# Editing a minibinder against a DUF2513 domain-containing protein

The target is a DUF2513 domain-containing protein from Acetobacteraceae.

Target sequence: MRRDMDLVRQLLLKLEGIEKGPHDVLLIGGNSEEVAVDGRTSDEIYFHLTKIEEAGFLERVGGGAMTAVTFRALSWKGQEFLDTIRDDSIWKKTKEKAGSASFDILAAVAKAVIKDRIKSLTGLDIG

Starting binder: HPPRLPMIRFDLERLRGAAKRGAEAREELASEVERQFEEQYGDESPFSAREIRQVIEAILRALA

Modelled complex:
């Protein structure tokens, strides 16, 4: 199964939106209603949750090899990645310029698209 | 589409409490989490209840 970065983005948005307290630890499977995406199977969702965790985008309690998806919050790295791609117009433009690419390349292209947009709207060049 | 299942939610303070009370308390909590996961997901998860138990045991060791 190949990574689908649209699904990665949708899952990050869903994970960010889960209502939880600061002391909650969540165990999430591919068939959990909180991460359901229309037209996606539980196997697809599970696969992409494992890639999100492998990328270091989740804060976990404890450590070790992944045998389940555990979740306290998006990690700092995960939150920063999501913030660069959360806007639909930024994401569309990023995919147009980058195609299918690694997380690092998508983030770099998205940052360039954000910088261009700010310059167009305000005249401010944030180099 | 098959029915979706709610995620399993645990209180971190409950995990910390069990971790500090010793091996019997850790075992009791890990067994309860395994049972709850199997009850909630059964065979519909890519994870087994045993794998979930192993994750909880690792968390409890880290918090102890």
């Amino acid at each position: 199964m190949r990574r689908d970065m649209d699904l990665v983005r949708q899952l990050l948005l869903k994970l960010e939106g889960i209502e939880k307290g600061p002391h909650d630890v969540l165990l999430i499977g591919g068939n959990s209603e909180e991460v359901a995406v229309d037209g996606r199977t539980s196997d697809e969702i599970y696969f992409h949750l494992t890639k999100i965790e492998e990328a270091g985008f989740l804060e976990r309690v404890g450590g070790g090899a992944m045998t389940a998806v555990t979740f306290r919050a998006l990690s700092w790295k995960g939150q920063e990645f999501l913030d660069t791609i959360r806007d639909d117009s930024i994401w569309k433009k990023t995919k147009e310029k980058a195609g299918s690419a690694s997380f690092d390349i998508l983030a770099a292209v998205a940052k360039a698209v954000i910088k261009d947009r700010i310059k167009s709207l305000t005249g401010l060049d944030i180099g | 589409h098959p029915p979706r299942l709610p995620m399993i939610r645990f209180d971190l303070e409950r995990l910390r409490g069990a971790a500090k009370r010793g091996a019997e308390a850790r075992e009791e909590l890990a067994s309860e989490v395994e049972r709850q996961f199997e009850e909630q997901y059964g065979d519909e998860s890519p994870f087994s209840a045993r794998e979930i138990r192993q994750v909880i045991e690792a968390i409890l060791r880290a918090l102890a």

Every structure and outcome here comes from computation, and none from measurement.

## 1. Ala58Ser

Consider Ala58Ser in the binder's third helix, where alanine only grazes target Gly63. Relative to the starting binder, predicted affinity is raised.

Serine rests against target Gly62 and hydrogen-bonds to the Gly63 backbone. A small hydroxyl probably suits this glycine-rich loop, whose backbone is easy to reach. The mutant becomes the parent, the best design so far, on which further edits are made.

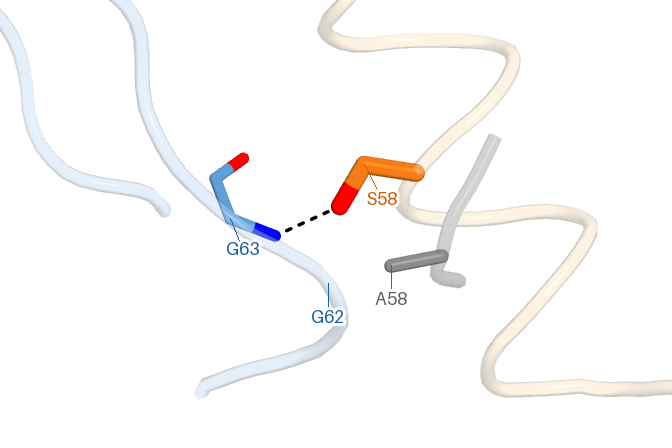
Ala58Ser beside target Gly62 and Gly63, with the old side chain gray, the new one orange and target residues blue. These views use one predicted model apiece and draw its polar contacts as dashes; only those that persist from model to model count as bonds in the text.

## 2. Ile8Gln

Ile8, on the binder's strand, packs against target Leu27 and shares a backbone hydrogen bond with it. For Ile8Gln, predicted binding is lower.

No reliable bound structure emerges, though a polar amide is plausibly a poor neighbor for leucine. The parent keeps Ile8.

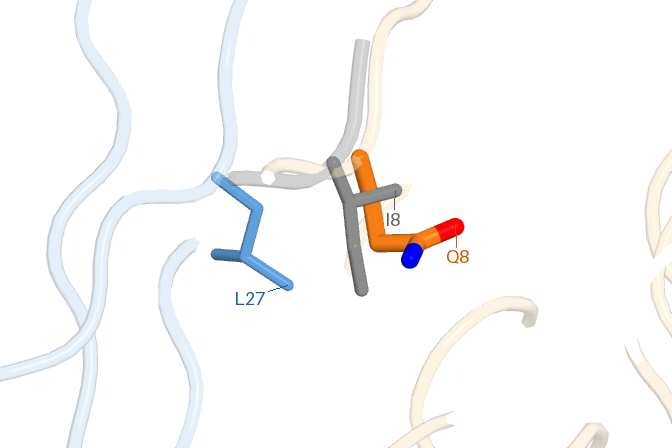
Ile8Gln beside target Leu27.

## 3. Met7Arg and Ile52Lys

Binder Met7 lies against target Ile18, Leu26, Ile28 and Glu34, while binder Ile52 skims target Leu27. The Met7Arg/Ile52Lys variant is expected to lose much of its affinity.

Its placement is uncertain. Both edits bring charge toward hydrophobic surface, so either could be responsible. Neither is kept.

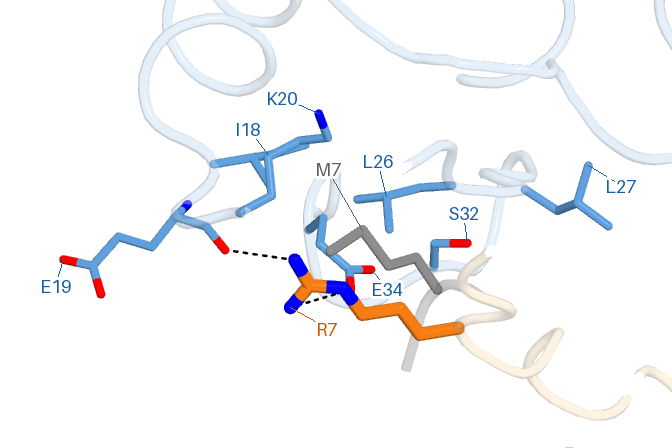
Met7Arg with target Ile18, Leu26, Glu34 and their neighbors.

## 4. Arg9Asn and Val55Tyr

Binder Arg9 forms a salt bridge with target Asp24 and a hydrogen bond to the Glu19 backbone. Binder Val55 contacts target Leu27, Gly64 and Ala65. From what the model says, Arg9Asn with Val55Tyr likely diminishes binding greatly.

The new contacts cannot be assigned reliably. Neutral asparagine cannot form the salt bridge, and tyrosine may be too bulky, but the effects are not separated. The parent stands.

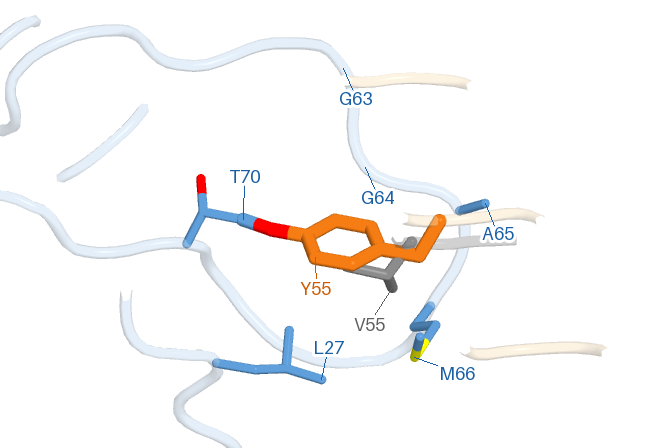
Val55Tyr with target Leu27, Gly64, Ala65 and nearby residues.

## 5. Leu5Ala and Ile8Val

Binder Leu5 makes a backbone hydrogen bond with target Glu33, and binder Ile8 pairs with target Leu27. Should Leu5Ala and Ile8Val be made, recognition of the target is predicted to improve.

Ala5 bonds to the backbones of both target Asn31 and Glu33, and Val8 retains the Leu27 backbone bond with less packing. Alanine may let the loop settle, while valine, unlike glutamine, stays hydrophobic. Both edits are carried forward.

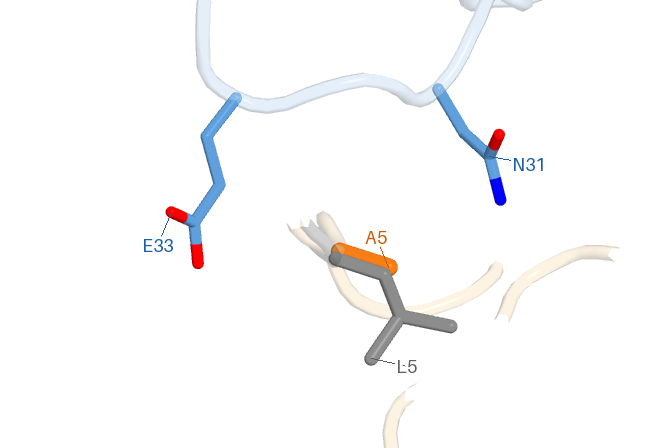
Leu5Ala beside target Asn31 and Glu33.

## 6. Leu12Glu, Glu13Arg and Phe47Trp

Consider Leu12Glu, Glu13Arg and Phe47Trp. Leu12 touches target His23 and Val25, Glu13 hydrogen-bonds to that histidine, and Phe47 meets target Leu27, Ala65 and Ala68. Relative to the parent, computed affinity is lowered.

Glu12 gains a salt bridge with target Arg72, Arg13 loses the histidine hydrogen bond, and Trp47 trades target Ala65 for Gly29. Charge beside the hydrophobic Val25 may cost more than the bridge returns, although no edit is isolated. The parent is unchanged.

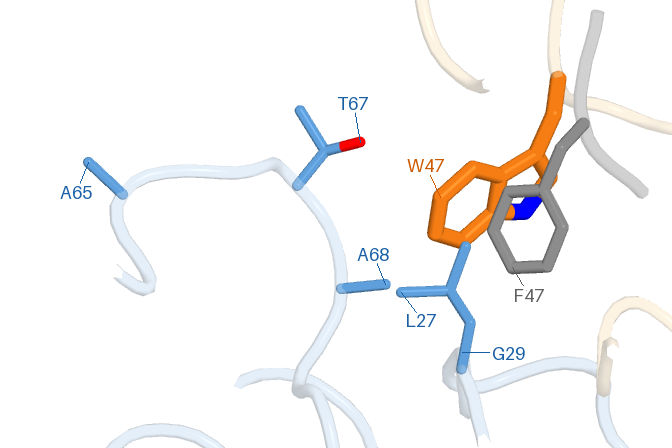
Phe47Trp with target Leu27, Gly29, Ala65 and Ala68.

## 7. Pro3Leu, Glu13Arg and Phe47Trp

Binder Pro3 brushes target Asn31, and Glu13 and Phe47 have the contacts just described. For Pro3Leu with Glu13Arg and Phe47Trp, modelled binding is higher.

Leu3 remains marginal, while Arg13 and Trp47 touch the same residues as in mutant 6. The comparison suggests that Leu12Glu is the liability there, though Pro3Leu may also help here. All three edits join the parent.

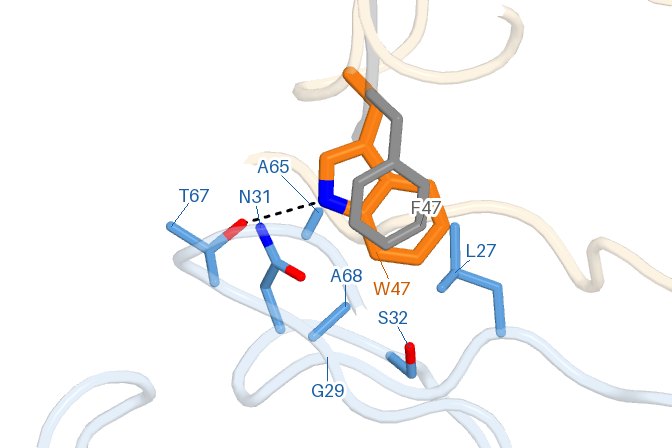
Phe47Trp with target Leu27, Gly29, Asn31 and Ala68.

## 8. Pro46Ala and Glu51Gln

Binder Pro46, in a loop, leans on target Asn31, while Glu51 in the third helix has no lasting contact. The Pro46Ala/Glu51Gln variant is predicted to gain affinity.

Ala46 hardly reaches Asn31, but Gln51 now packs against target Met66. A neutral amide may sit beside methionine more comfortably than a carboxylate, though either edit could contribute. Both are kept.

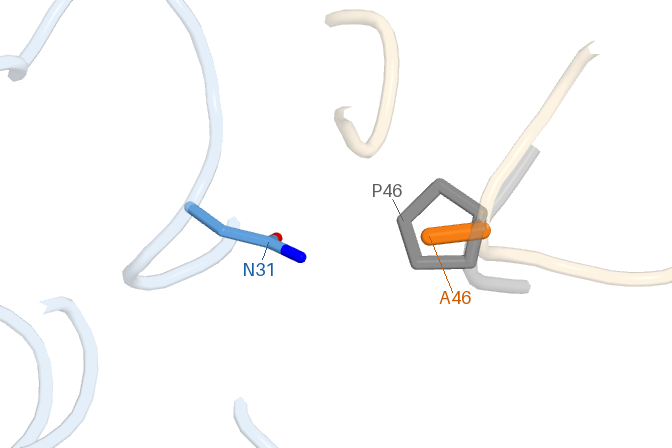
Pro46Ala beside target Asn31.

## 9. Ala5His and Asp11Ser

The backbone of binder Ala5 hydrogen-bonds to target Asn31 and Ser32, and binder Asp11 just reaches target His23. According to the model, Ala5His with Asp11Ser likely weakens binding sharply.

His5 adds contacts with target Gly29, Asn31 and Ser32, and Ser11 stays peripheral. Meanwhile, binder Met7 leaves target Ile18 and Ile28, and binder Arg9 loses its bond to target Glu19. The larger ring may displace the adjoining segment, but Ser11 cannot be excluded. Both edits are dropped.

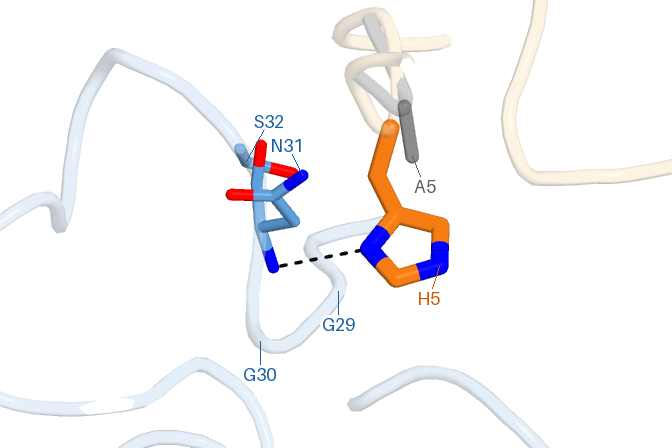
Ala5His beside target Gly29, Gly30, Asn31 and Ser32.

## 10. Phe10Ile and Val55Ile

Binder Phe10 pairs with and packs against target Val25, while binder Val55 touches target Leu27 and Met66. Should Phe10Ile and Val55Ile be made, recognition is expected to deteriorate.

Ile10 keeps the backbone bond but loses the packing, and Ile55 exchanges target Met66 for Ala65. Binder Trp47 and Gln51 also leave Met66, so poorer hydrophobic coverage may be the cause. The parent stands.

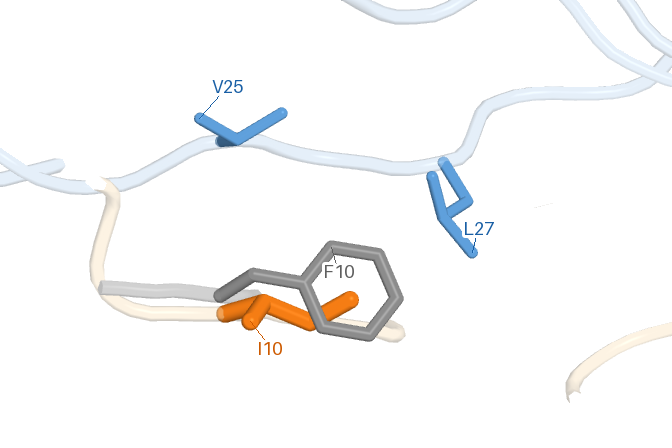
Phe10Ile beside target Val25 and Leu27.

## 11. Met7Leu and Leu60Ile

Consider Met7Leu with Leu60Ile. Met7 contacts target Ile18, Leu26, Ile28 and Glu34, whereas Leu60 in the third helix has no stable target partner. Predicted affinity rises above the parent's.

Leu7 retains only Glu34, Ile60 stays off the interface, and binder Phe10 gains target Leu27. These contacts do not readily explain the gain. Both edits enter the parent.

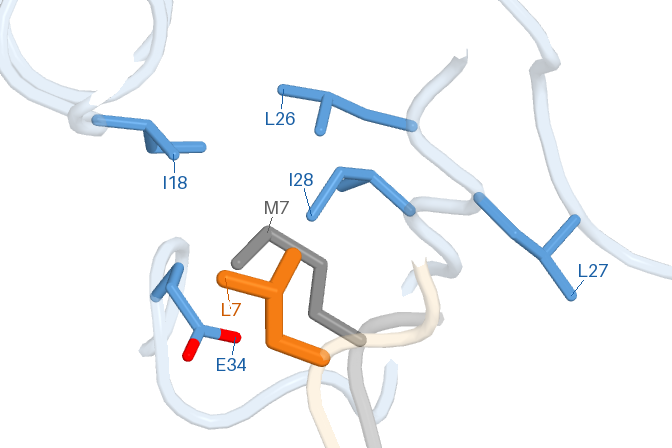
Met7Leu with target Ile18, Leu26, Leu27, Ile28 and Glu34.

## 12. Arg4Asp

Arg4, in the binder's opening loop, rests against target Glu33. For Arg4Asp, computed binding is lower.

Aspartate puts a negative charge near that glutamate, probably turning attraction into repulsion. The parent keeps Arg4.

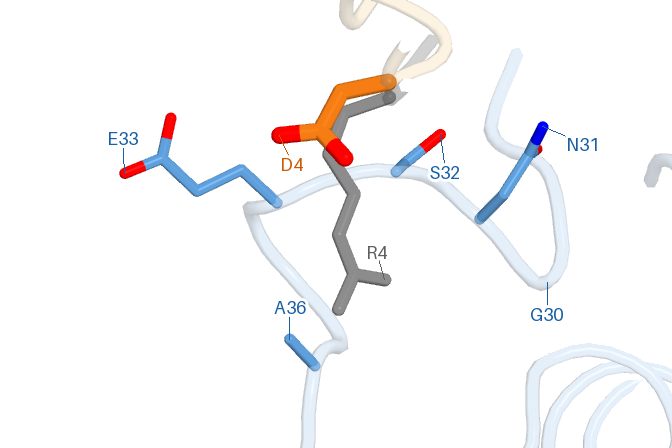
Arg4Asp with target Asn31, Glu33 and Ala36.

## 13. Arg4Glu and Glu57Arg

Binder Arg4 adjoins target Glu33, while Glu57 in the third helix makes no persistent contact. The Arg4Glu/Glu57Arg variant is predicted to lose a great deal of affinity.

Glu4 also sits near Glu33, consistent with repulsion, and binder Val8 and Phe10 lose their packing against target Leu27. Arg57 finds no target partner, leaving its share unclear. Neither edit is kept.

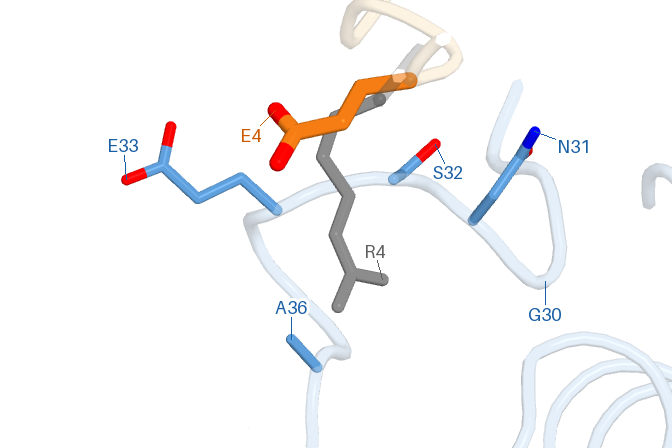
Arg4Glu with target Asn31, Glu33 and Ala36.

## 14. Trp47Glu

Binder Trp47 covers target Leu27, Ile28 and Met66. From what the model says, Trp47Glu likely diminishes binding severely.

Glu47 holds no stable contact, and binder Ala5 loses its grip on target Asn31. A small, charged side chain apparently cannot replace a broad aromatic ring on this hydrophobic patch. Trp47 stays.

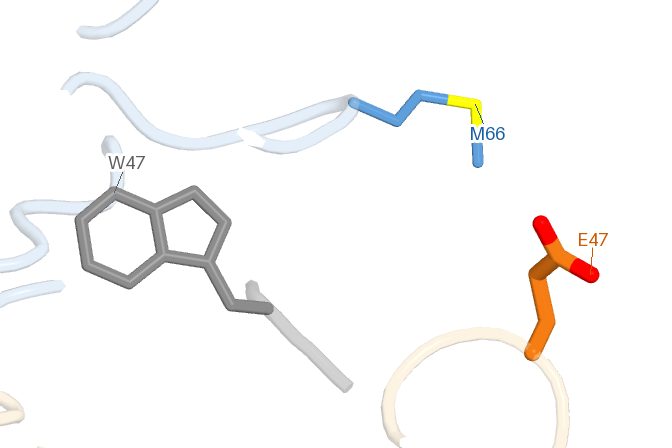
Trp47Glu near target Met66, with the old binder laid onto the new pose.

## 15. His1Ser, Arg4Asp and Leu12Glu

Binder His1 has no regular partner, Arg4 touches target Glu33, and Leu12 lies against target Val25 and Arg72. Should His1Ser, Arg4Asp and Leu12Glu be made, modelled recognition deteriorates.

Ser1 grazes target Asn31 and Ser42. Asp4 hydrogen-bonds to the Glu33 backbone but remains near its charge, and Glu12 bridges to Arg72. The new bonds seem insufficient to offset the cost of the acids. The parent is retained.

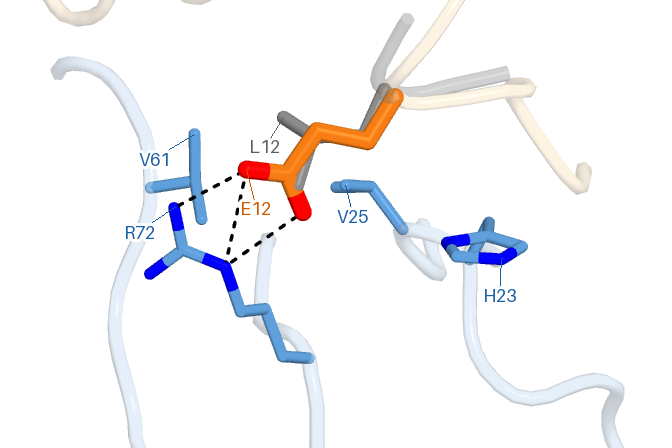
Leu12Glu with target His23, Val25, Val61 and Arg72.

## 16. Arg4Asp and Gly17Ala

Consider Arg4Asp with Gly17Ala. Arg4 meets target Glu33, while Gly17 in the binder's first helix lacks a steady contact. Relative to the parent, predicted affinity is greatly lowered.

Asp4 only brushes target Asn31, and Ala17 stays off the interface. Binder Val8 and Phe10 lose packing against target Leu27. The drop exceeds that of Arg4Asp alone, suggesting an indirect cost from Ala17. Both edits are discarded.

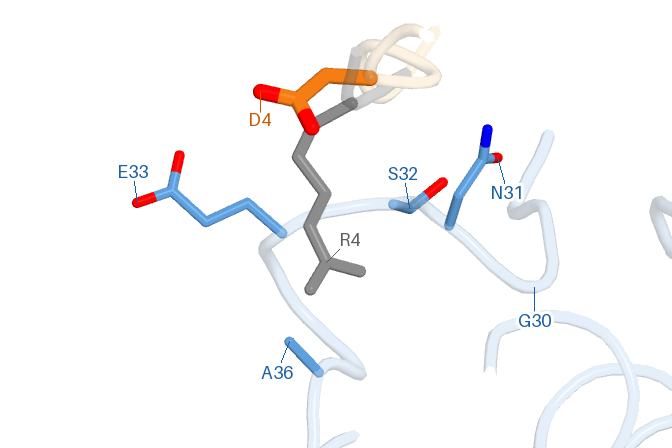
Arg4Asp with target Asn31, Ser32 and Glu33.

## 17. Arg4Asp and Leu12Glu

In the parent, Arg4 contacts target Glu33, and Leu12 contacts target His23, Val25 and Arg72. For Arg4Asp with Leu12Glu, predicted binding is far lower.

Glu12 again bridges to Arg72, but Asp4 scarcely meets the target. Binder Leu15 leaves target Val25, and binder Trp47 and Gln51 leave target Met66. Glu12 appears to add to the Arg4Asp penalty, which Ser1 may soften in mutant 15. Neither edit is kept.

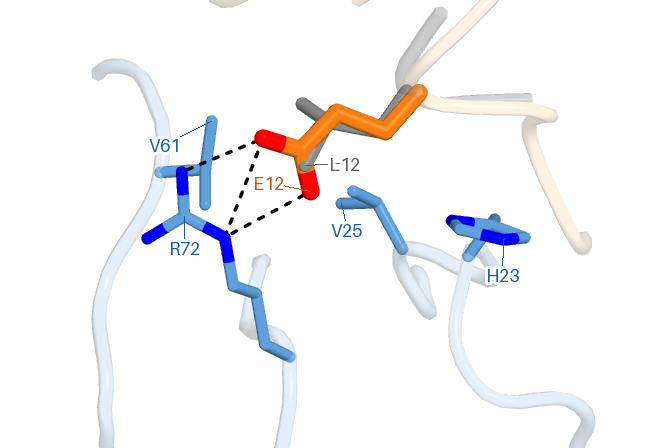
Leu12Glu beside target His23, Val25, Val61 and Arg72.

## What the predictions favor

The best design is mutant 11, predicted to bind far better than the starting binder. It carries Pro3Leu, Leu5Ala, Met7Leu, Ile8Val, Glu13Arg, Pro46Ala, Phe47Trp, Glu51Gln, Ala58Ser and Leu60Ile.

Final binder: HPLRAPLVRFDLRRLRGAAKRGAEAREELASEVERQFEEQYGDESAWSARQIRQVIESIIRALA

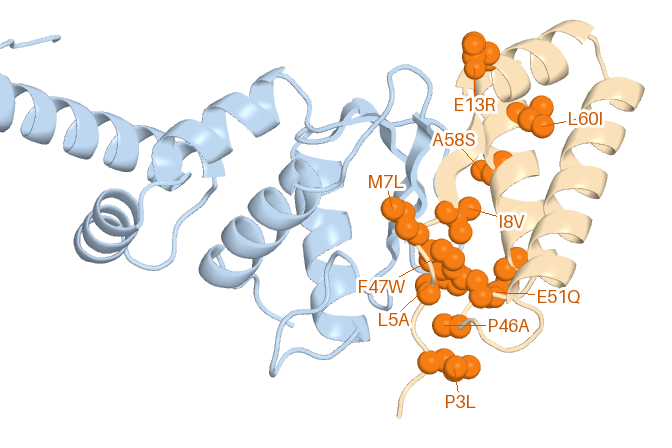
The final complex, with the target pale blue, the binder pale orange and side chains that differ from the start as orange spheres.

The predictions favor a binder that pairs with the target's backbone, joining binder positions 5, 8, 10 and 12 to target Asn31, Leu27, Val25 and His23. Hydrophobic side chains accompany this pairing: binder Val8, Phe10, Leu12, Trp47 and Val55 cover target Val25, Leu27, Ile28 and Met66. Single edits most directly support a hydrophobic residue at 8, an aromatic at 47, arginine over an acid at 4, and serine at 58.

Combined edits suggest, less firmly, a small residue at binder position 5, a hydrophobic one at 7, arginine at 9 facing target Asp24, and a neutral side chain at 51. The predictions argue against acids at 4, 12 and 47 and glutamine at 8, and tentatively against charge at 7 or extra bulk at 5 and 55. A new salt bridge or hydrogen bond is no guarantee of stronger predicted binding when hydrophobic packing is lost with it.